# Side-chain changes at the interface of an antibody Fv and a Neisseria H-type lectin domain-containing protein

Target sequence: MTLVERFKLFVDAVAAQFKAQEAEIIAIKTAANGGKKEYREVYVPRGSIKFHEGNSNNKWITIPFDVPFSERPMVNVVLDIQDPTIRISYVGNITTEGFDIGINYAPSLNGLWYQAWIVDK

Starting heavy and light variable domains: VH: QVQLQQPGAEVVKPGASVRLSCKASGYDIKYYYMNWVKQRPGQGLEWIGNIDPDDGKTNHNEKFKSKATLTADTSSSTAYMQLSSLTSDDSAVYYCARSVKYRIKFYYWGQGTTLTVSS VL: DVQMTQSPASLSVSVGETVTITCRASENIYNELAWYQQKQGKSPQLLVYAATNLVAGVPSRFSGSGSGTQYSLKINSLQSEDFGSYYCQHYYKLPLTFGSGTKLEIK

The predicted pose of the binder on its target:
Amino acid sequence: MTLVERFKLFVDAVAAQFKAQEAEIIAIKTAANGGKKEYREVYVPRGSIKFHEGNSNNKWITIPFDVPFSERPMVNVVLDIQDPTIRISYVGNITTEGFDIGINYAPSLNGLWYQAWIVDK
Amino acid sequence: QVQLQQPGAEVVKPGASVRLSCKASGYDIKYYYMNWVKQRPGQGLEWIGNIDPDDGKTNHNEKFKSKATLTADTSSSTAYMQLSSLTSDDSAVYYCARSVKYRIKFYYWGQGTTLTVSS
Amino acid sequence: DVQMTQSPASLSVSVGETVTITCRASENIYNELAWYQQKQGKSPQLLVYAATNLVAGVPSRFSGSGSGTQYSLKINSLQSEDFGSYYCQHYYKLPLTFGSGTKLEIK
């Protein structure tokens, strides 16, 4: 084995060690979050929400993510409303950039919480 | 894919005004703020302000409130910043950057416009 | 206004070393802090948000930490591609302010 070949093997071994350490760190962080990658909980105040046009009983809300996800996430939403009637009629159109929700009564909405994450496979 | 396109350079004379543009593509600009950030050569970053393209409302860093006027045109997906009464202190790279309307941080940036104010 | 005090202003280190960059906020910013890397002649790139959340695709040798008024960015086992300037930015309230920057030079 030449000197060049021995050096290349050393460089390859160091690179493999870094990749293994990176994978281990990611696995530890994912386990700490119950297997949820890129997990975030976010409050979106009413003033930051843009409604799509519609009648008073069919309000569509587009909620952009503050930082895009690497792949399509799972999303859970809780409305912050004053009215004792709780309404979520639709959650969908989920992309790496955001999601839509539809609600029946927008004037009582103070904001919403969402949870979003990528499930570790 | 989200892209913010800015002209590479502008050269203007002292005392004049210039309007810098930021053309957005790959998303609907009404759901996001467009922010502007100044960087003088070899120096740090300064937030100038932002605009909500949907209703035209702006927020300014007080330092730039009289210097910078922010506008947007949703039909062309373009945000604008007009800088007035230009001096050599205005020579800098100006970035546009998209944010959501809360927890304002910048994942998507334009490539910046280098503004040179010279006689 | 929230003032961000960033240190050091510059740092000359060798590949493989570990570096720590710090930012102090003039008031509690409740982990609403981002870190950016800027290569010469390029736009800044978001590395960390919410003080500790690494942007997807950023190498795990980068880590953010801190709370309250004290925050840090750590780079383990520095690589040649890590040189450039680093900035913190709070987003707790307006106006948004950046730290003065740290220029990281490879020895």
């Amino acid at each position: 084995m030449t000197l060049v070949e021995r050096f290349k093997l050393f460089v390859d071994a160091v690179a493999a060690q870094f990749k293994a350490q990176e994978a281990e760190i990611i696995a530890i962080k994912t386990a700490a979050n119950g297997g949820k990658k890129e997990y975030r909980e976010v409050y979106v105040p009413r003033g930051s929400i843009k409604f799509h046009e519609g009648n008073s009983n069919n309000k569509w809300i587009t909620i952009p993510f503050d930082v895009p996800f690497s792949e399509r996430p799972m999303v859970n939403v809780v409305l912050d409303i004053q009215d004792p009637t709780i309404r979520i009629s639709y959650v969908g159109n989920i992309t790496t950039e955001g999601f839509d929700i539809g609600i029946n009564y927008a004037p009582s909405l103070n904001g919403l919480w969402y949870q979003a994450w990528i499930v570790d496979k | 894919q989200v892209q913010l396109q800015q002209p590479g350079a502008e050269v203007v004379k002292p005392g004049a005004s210039v309007r810098l543009s930021c053309k957005a593509s790959g998303y609907d600009i009404k759901y996001y703020y467009m922010n502007w950030v100044k960087q003088r050569p070899g120096q740090g970053l300064e937030w100038i302000g932002n605009i909500d393209p949907d209703d035209g409302k702006t927020n300014h860093n007080e330092k730039f409130k009289s210097k910078a006027t922010l506008t947007a045109d949703t039909s062309s997906s373009t945000a604008y910043m007009q800088l007035s009464s230009l001096t050599s202190d205005d020579s800098a790279v100006y970035y546009c950057a998209r944010s959501v309307k809360y927890r304002i941080k910048f994942y998507y940036w334009g490539q910046g416009t280098t503004l040179t104010v010279s006689s | 206004d929230v003032q961000m005090t960033q240190s050091p202003a510059s740092l000359s280190v060798s590949v493989g070393e570990t570096v720590t960059i710090t930012c102090r906020a003039s008031e509690n910013i409740y982990n609403e802090l981002a870190w950016y890397q800027q290569k010469q002649g390029k736009s800044p790139q978001l590395l960390v948000y919410a003080a500790t959340n690494l942007v997807a695709g950023v190498p795990s040798r980068f880590s953010g930490s801190g709370s309250g008024t004290q925050y840090s960015l750590k780079i383990n086992s520095l690589q040649s591609e890590d040189f450039g300037s680093y900035y913190c930015q709070h987003y707790y309230k307006l106006p948004l302010t950046f730290g003065s920057g740290t220029k990281l030079e490879i020895k």

The site on the Neisseria protein comprised strands bearing Arg40, Val42, Lys50, His52, Pro64 and Tyr114, a helical Ser48, and loops bearing Asp66 to Pro68 and Glu97. Antibody residues are labelled heavy or light, all others belong to the target, and numbering is sequential along each chain. Every structure and effect on binding was computed rather than measured. Each design was compared with the parent sequence, the best obtained up to that point.

## 1. Heavy Tyr32Asn + Tyr108His

According to the model, Tyr32Asn + Tyr108His likely diminished binding greatly. Heavy Tyr32, in CDR-H1, had rested on Pro64, while heavy Tyr108, in CDR-H3, had covered Pro68 and hydrogen-bonded to Glu97. The variant could not be placed reliably. Aromatic rings stack well against proline, and the smaller replacements may have served less well.

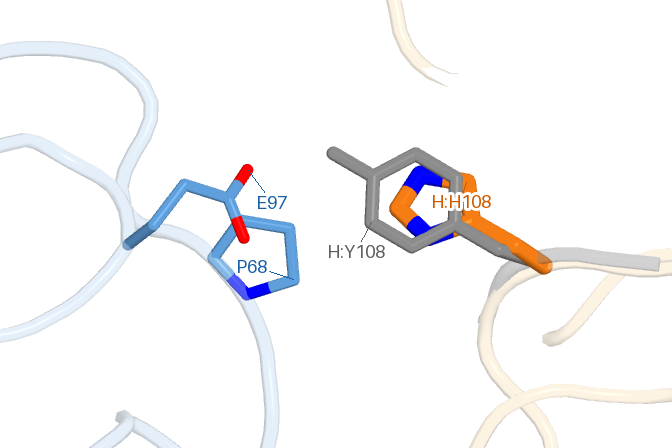
Heavy Tyr108His near target Pro68 and Glu97, overlaid on the parent pose, with the old side chain gray, the new one orange and target residues blue. Only one of the repeated predictions is pictured each time, with dashes for its possible hydrogen bonds; the text goes by what most predictions agree on, which may be fewer bonds.

## 2. Heavy Tyr31Phe + Tyr102Gly

The predicted verdict on Tyr31Phe + Tyr102Gly was destabilizing for binding. Heavy Tyr31 had lain against Lys50, His52 and Thr62, hydrogen-bonding to His52. Heavy Tyr102, in CDR-H3, had contacted Val42, Val44 and Ser48, with hydrogen bonds to Tyr114 and the Pro64 backbone. The changes removed one hydroxyl and an entire side chain; either could have mattered, and the resulting pose was uncertain.

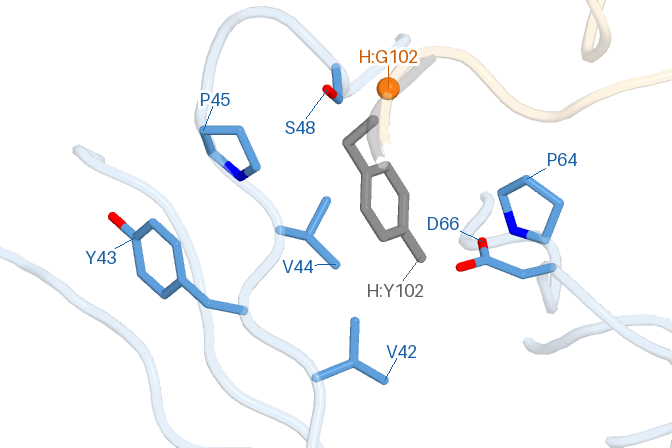
Heavy Tyr102Gly with target Val42, Val44, Ser48 and Pro64.

## 3. Heavy Lys30Thr + Tyr32Ser

With Lys30Thr + Tyr32Ser, the antibody was predicted to bind more readily. Heavy Lys30, in CDR-H1, had only grazed Lys50, whereas threonine packed against it and formed a hydrogen bond. Exchanging a like charge for a hydroxyl plausibly outweighed the near loss of Pro64 contact at heavy Ser32 and the loss of the heavy Arg98 salt bridge to Glu97. Both changes entered the parent sequence.

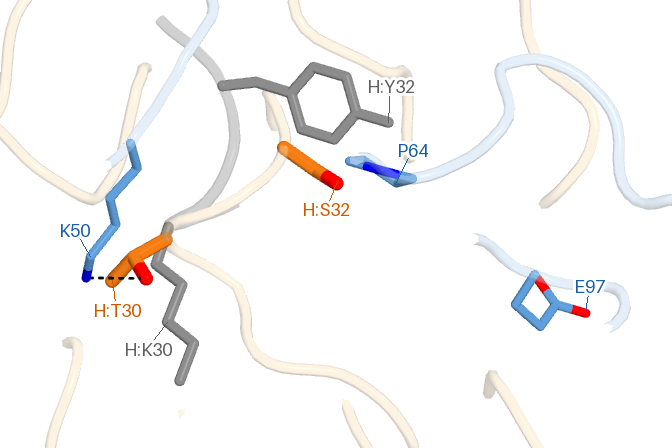
Heavy Lys30Thr + Tyr32Ser with target Lys50, Pro64 and Glu97.

## 4. Light Tyr49Lys + Ala56Leu

In the Tyr49Lys + Ala56Leu variant, the modelled hold on the target was much weaker. Light Tyr49, a framework residue, had hydrogen-bonded to Arg40 and touched Val67; light Ala56, in CDR-L2, had sat against Ser70. No dependable pose emerged. Lysine may have repelled Arg40, or leucine may have crowded Ser70.

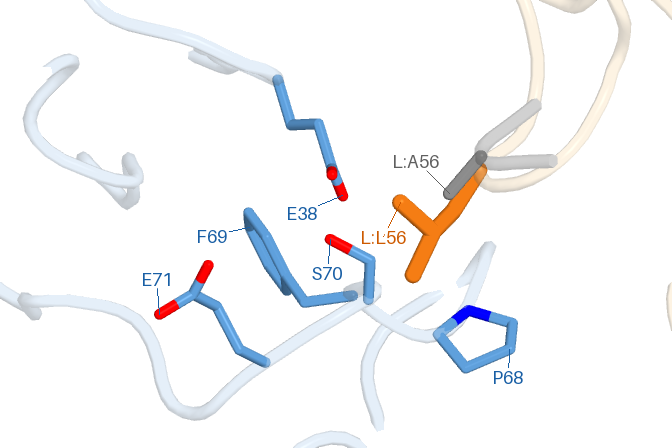
Light Ala56Leu, overlaid on the parent pose, near target Glu38, Pro68 and Ser70.

## 5. Heavy Lys105Pro

The model indicated that Lys105Pro likely reduced binding sharply. Heavy Lys105, in CDR-H3, had formed a salt bridge with Asp66 and leaned on Val67. Proline offered no charge and restricts the backbone, so either lost pairing or a distorted loop could explain the result. The variant's position remained unresolved.

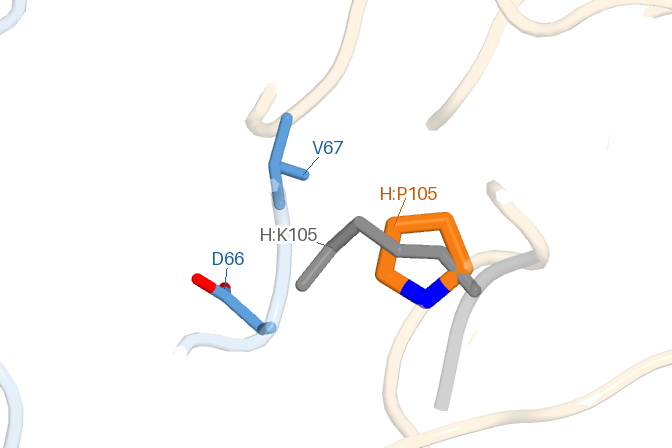
Heavy Lys105Pro, overlaid on the parent pose, beside target Asp66 and Val67.

## 6. Heavy Tyr31Met + Tyr107Met

Tyr31Met + Tyr107Met was computed to be strongly destabilizing for binding. Heavy Tyr31 had hydrogen-bonded to His52, and heavy Tyr107, in CDR-H3, had rested on Pro68. Methionine retained hydrophobic character but supplied neither a flat ring nor a hydroxyl. With no trustworthy pose, the loss could not be traced to either position.

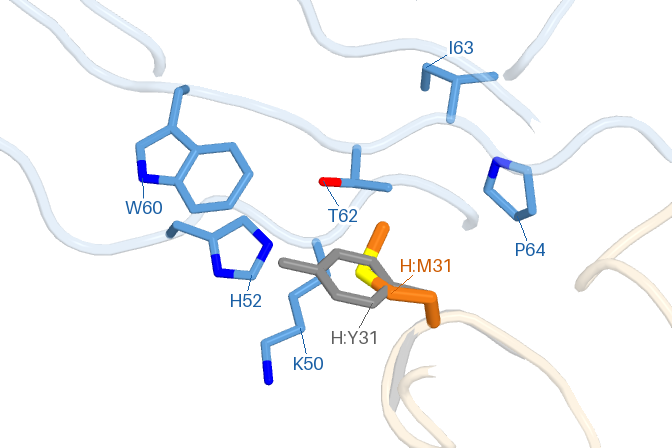
Heavy Tyr31Met, overlaid on the parent pose, near target Lys50, His52 and Thr62.

## 7. Heavy Lys101Val + Tyr102Phe

Carrying Lys101Val + Tyr102Phe, the antibody was expected to bind far less readily. Heavy Val101 still touched Ser48 but lacked the backbone hydrogen bond that lysine had made there. Heavy Phe102 lay on Pro45 instead of Val42 and Val44, without the bonds to Pro64 and Tyr114, suggesting that the hydroxyl had helped seat the ring. At Lys50, heavy Asp52 gained a salt bridge while heavy Thr30 lost contact.

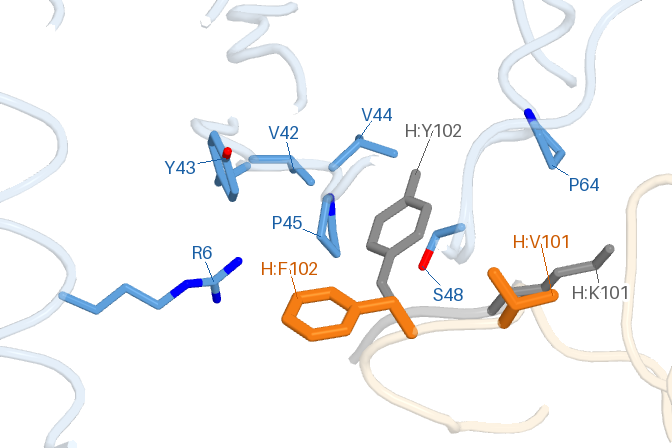
Heavy Lys101Val + Tyr102Phe with target Val42, Val44, Pro45, Ser48 and Pro64.

## 8. Heavy Thr30Val + Val100Ile

The predicted grip of the Thr30Val + Val100Ile variant was much weaker. Valine resembles threonine in shape but could not reproduce the hydrogen bond from heavy Thr30 to Lys50. Isoleucine added bulk in CDR-H3, where heavy Val100 had fitted against Pro64 and Asp66. Both explanations remained tentative because the pose was poorly defined.

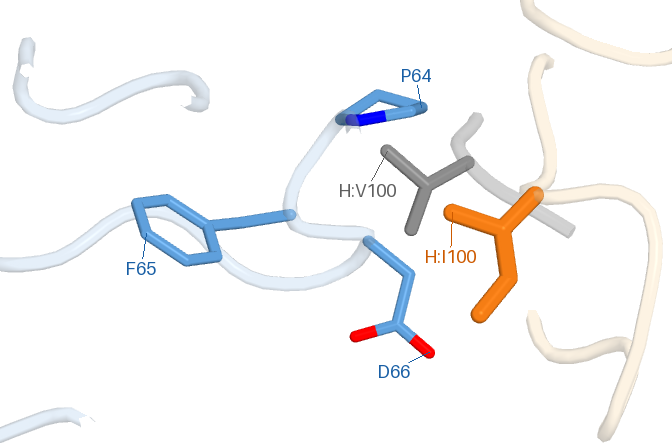
Heavy Val100Ile with target Pro64, Phe65 and Asp66.

## 9. Heavy Ser32Tyr + light Tyr30Arg

By the model's account, heavy Ser32Tyr + light Tyr30Arg likely enhanced binding. The restored heavy Tyr32 again packed on Pro64, and the salt bridge between heavy Arg98 and Glu97 returned, although light Ala56 left Ser70. Light position 30, in CDR-L1, made no persistent target contact as either residue. The tyrosine was thus the more plausible contributor, though it was not tested alone. Both changes were carried forward.

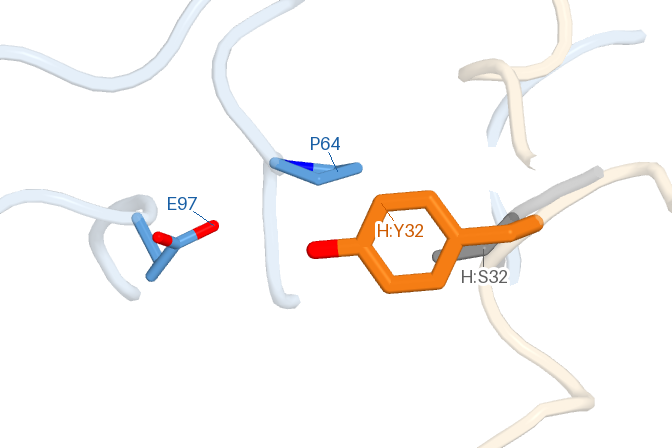
Heavy Ser32Tyr with target Pro64 and Glu97.

## 10. Heavy Tyr31Ser

The computed verdict on Tyr31Ser was strongly destabilizing. Heavy Tyr31 had packed on Lys50 and Thr62 and hydrogen-bonded to His52, whereas serine merely brushed Lys50 and Pro64. This isolated change suggested that a hydroxyl was insufficient without the ring that extended it toward His52.

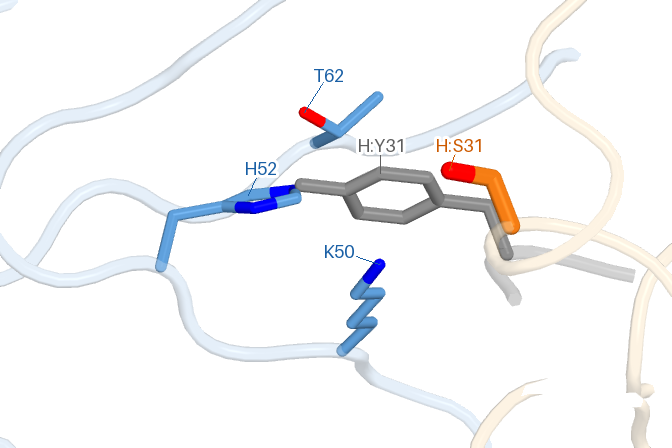
Heavy Tyr31Ser with target Lys50, His52 and Thr62.

## 11. Heavy Val100Thr + Lys101Pro

After Val100Thr + Lys101Pro, the antibody was predicted to bind much less readily. Heavy Thr100 preserved valine's contacts with Pro64 and Asp66, though with a more polar surface, and heavy Pro101 touched Ser48 without the backbone hydrogen bond. Heavy Thr30 lost its bond to Lys50, and heavy Asp54 its packing there. New links from heavy Tyr32 to the Glu97 backbone and heavy Asp52 to Lys50 apparently did not compensate.

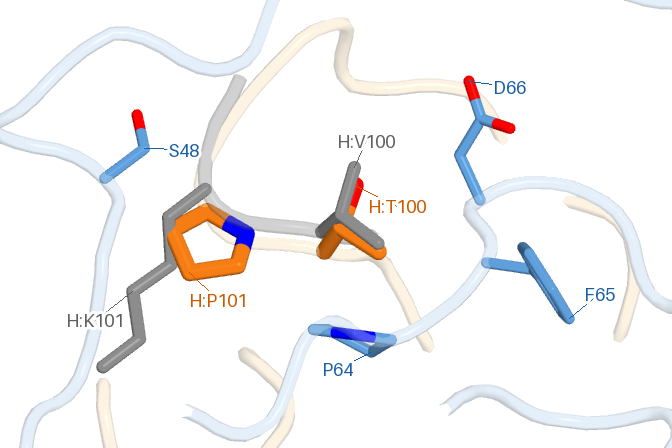
Heavy Val100Thr + Lys101Pro with target Ser48, Pro64 and Asp66.

## 12. Heavy Arg103Ala

In the Arg103Ala variant, the modelled hold was stronger. Heavy Arg103, in CDR-H3, had only skimmed Val42, Tyr43 and Asp66; alanine kept a marginal contact with Asp66. Heavy Val100 gained packing on Phe65, and heavy Tyr102 on Ile63 and Tyr114. Removing a long, little-used side chain may have let the loop settle, despite lost contacts from heavy Arg98 to Glu97, heavy Tyr102 to Ser48 and heavy Lys105 to Val67. This design became the parent sequence.

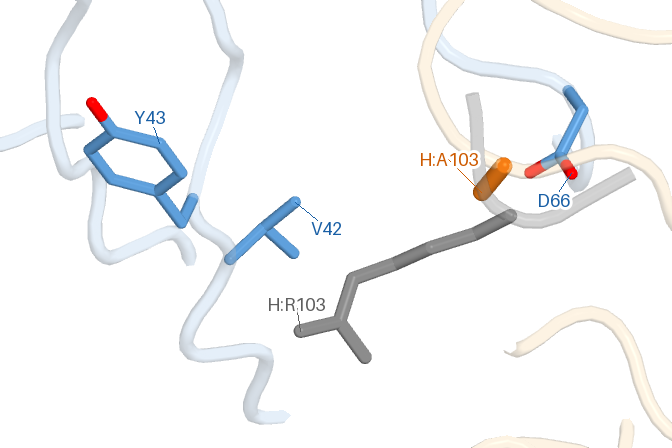
Heavy Arg103Ala with target Val42, Tyr43 and Asp66.

## 13. Heavy Val100Trp + light Asn53Tyr

The model suggested that heavy Val100Trp + light Asn53Tyr likely weakened binding severely. Heavy Val100 had nestled against Pro64, Phe65 and Asp66, and light Asn53, in CDR-L2, had hydrogen-bonded to the Tyr39 backbone. Large rings may have overfilled either site, but no credible pose was available to show this.

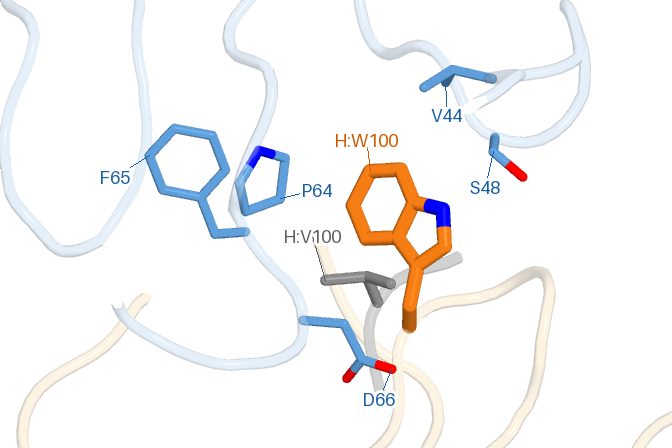
Heavy Val100Trp with target Val44, Pro64, Phe65 and Asp66.

## 14. Heavy Tyr31Glu + Tyr32Pro

Tyr31Glu + Tyr32Pro was predicted to destabilize binding greatly. It removed the adjacent CDR-H1 rings that had covered Lys50, His52, Thr62 and Pro64, and the variant could not be positioned with confidence. Any attraction between glutamate and Lys50 seemed insufficient, and proline may also have bent the loop.

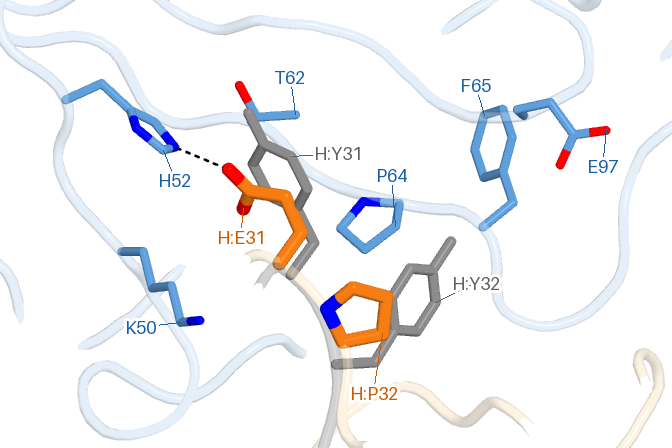
Heavy Tyr31Glu + Tyr32Pro with target Lys50, His52, Thr62 and Pro64.

## 15. Heavy Tyr31Leu + Tyr102Ile

With Tyr31Leu + Tyr102Ile, the antibody was expected to engage the target far less readily. Heavy Leu31 packed on Lys50, Thr62 and Pro64 but lost His52. Heavy Ile102, like phenylalanine earlier, lay on Pro45 without tyrosine's hydrogen bonds. Heavy Tyr32 gained a bond to the Phe65 backbone, while light Tyr49 stopped packing on Arg40. Hydrophobic bulk alone appeared inadequate at one or both changed positions.

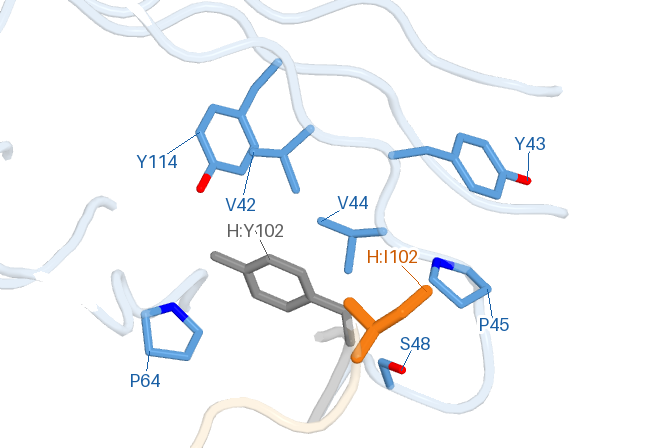
Heavy Tyr31Leu + Tyr102Ile, shown at position 102 with target Val42, Val44, Pro45, Pro64 and Tyr114.

## 16. Heavy Lys101Gln

The computed hold of the Lys101Gln variant was much weaker. Like valine and proline, heavy Gln101 touched Ser48 but lost the backbone hydrogen bond. Heavy Tyr31 ceased packing on Lys50 and heavy Val100 on Phe65, while heavy Thr30 bonded to Lys50 through the backbone instead. Salt bridges from heavy Asp52 to Lys50 and heavy Arg98 to Glu97 appeared. Lysine may have helped position the loop, although the contacts did not reveal how.

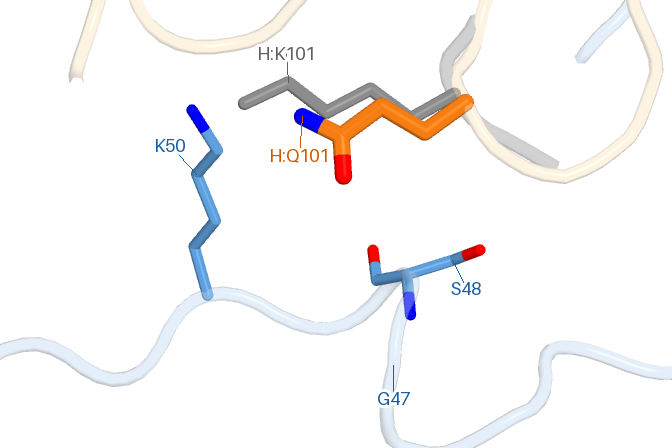
Heavy Lys101Gln near target Gly47, Ser48 and Lys50, with the parent overlaid on the variant's pose.

## The resulting antibody and the preferences of the target

Design 12 was the best overall, with a confidently modelled interface and much better predicted binding than the starting antibody. It carried heavy Lys30Thr + Arg103Ala and light Tyr30Arg, heavy position 32 having reverted to tyrosine.

Final sequence: VH: QVQLQQPGAEVVKPGASVRLSCKASGYDITYYYMNWVKQRPGQGLEWIGNIDPDDGKTNHNEKFKSKATLTADTSSSTAYMQLSSLTSDDSAVYYCARSVKYAIKFYYWGQGTTLTVSS VL: DVQMTQSPASLSVSVGETVTITCRASENIRNELAWYQQKQGKSPQLLVYAATNLVAGVPSRFSGSGSGTQYSLKINSLQSEDFGSYYCQHYYKLPLTFGSGTKLEIK

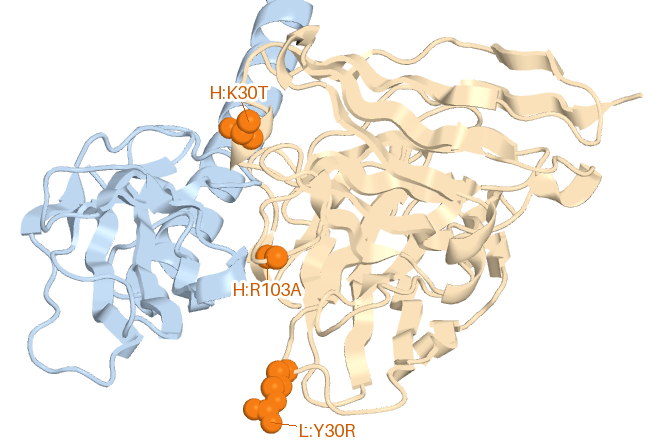
The final complex, with the target pale blue, the antibody pale orange and side chains differing from the start as orange spheres.

In CDR-H1, the predictions favored a small hydrogen-bonding residue at heavy position 30 beside Lys50, tyrosine at 31 reaching His52, and tyrosine at 32 over Pro64. In CDR-H3, they favored compact valine at 100, lysine at 101 by Ser48, tyrosine at 102 bonding to Tyr114 and the Pro64 backbone, alanine at 103, and lysine at 105 opposite Asp66. Heavy Asp54 paired with Lys50, heavy Tyr107 covered Val67 and Pro68, and light Tyr49 and Asn53 bonded to Arg40 and the Tyr39 backbone. Single changes supported the preferences at heavy 31, 101, 103 and 105; the others rested on paired changes or contacts alone.

The predictions disfavored replacing heavy Tyr31 or Tyr102, introducing proline into these loops, and, more tentatively, enlarging heavy Val100. Additional salt bridges were no guarantee of improvement. What they favored was close packing around Pro64 together with preserved hydrogen bonds to Ser48, Lys50, His52 and Tyr114.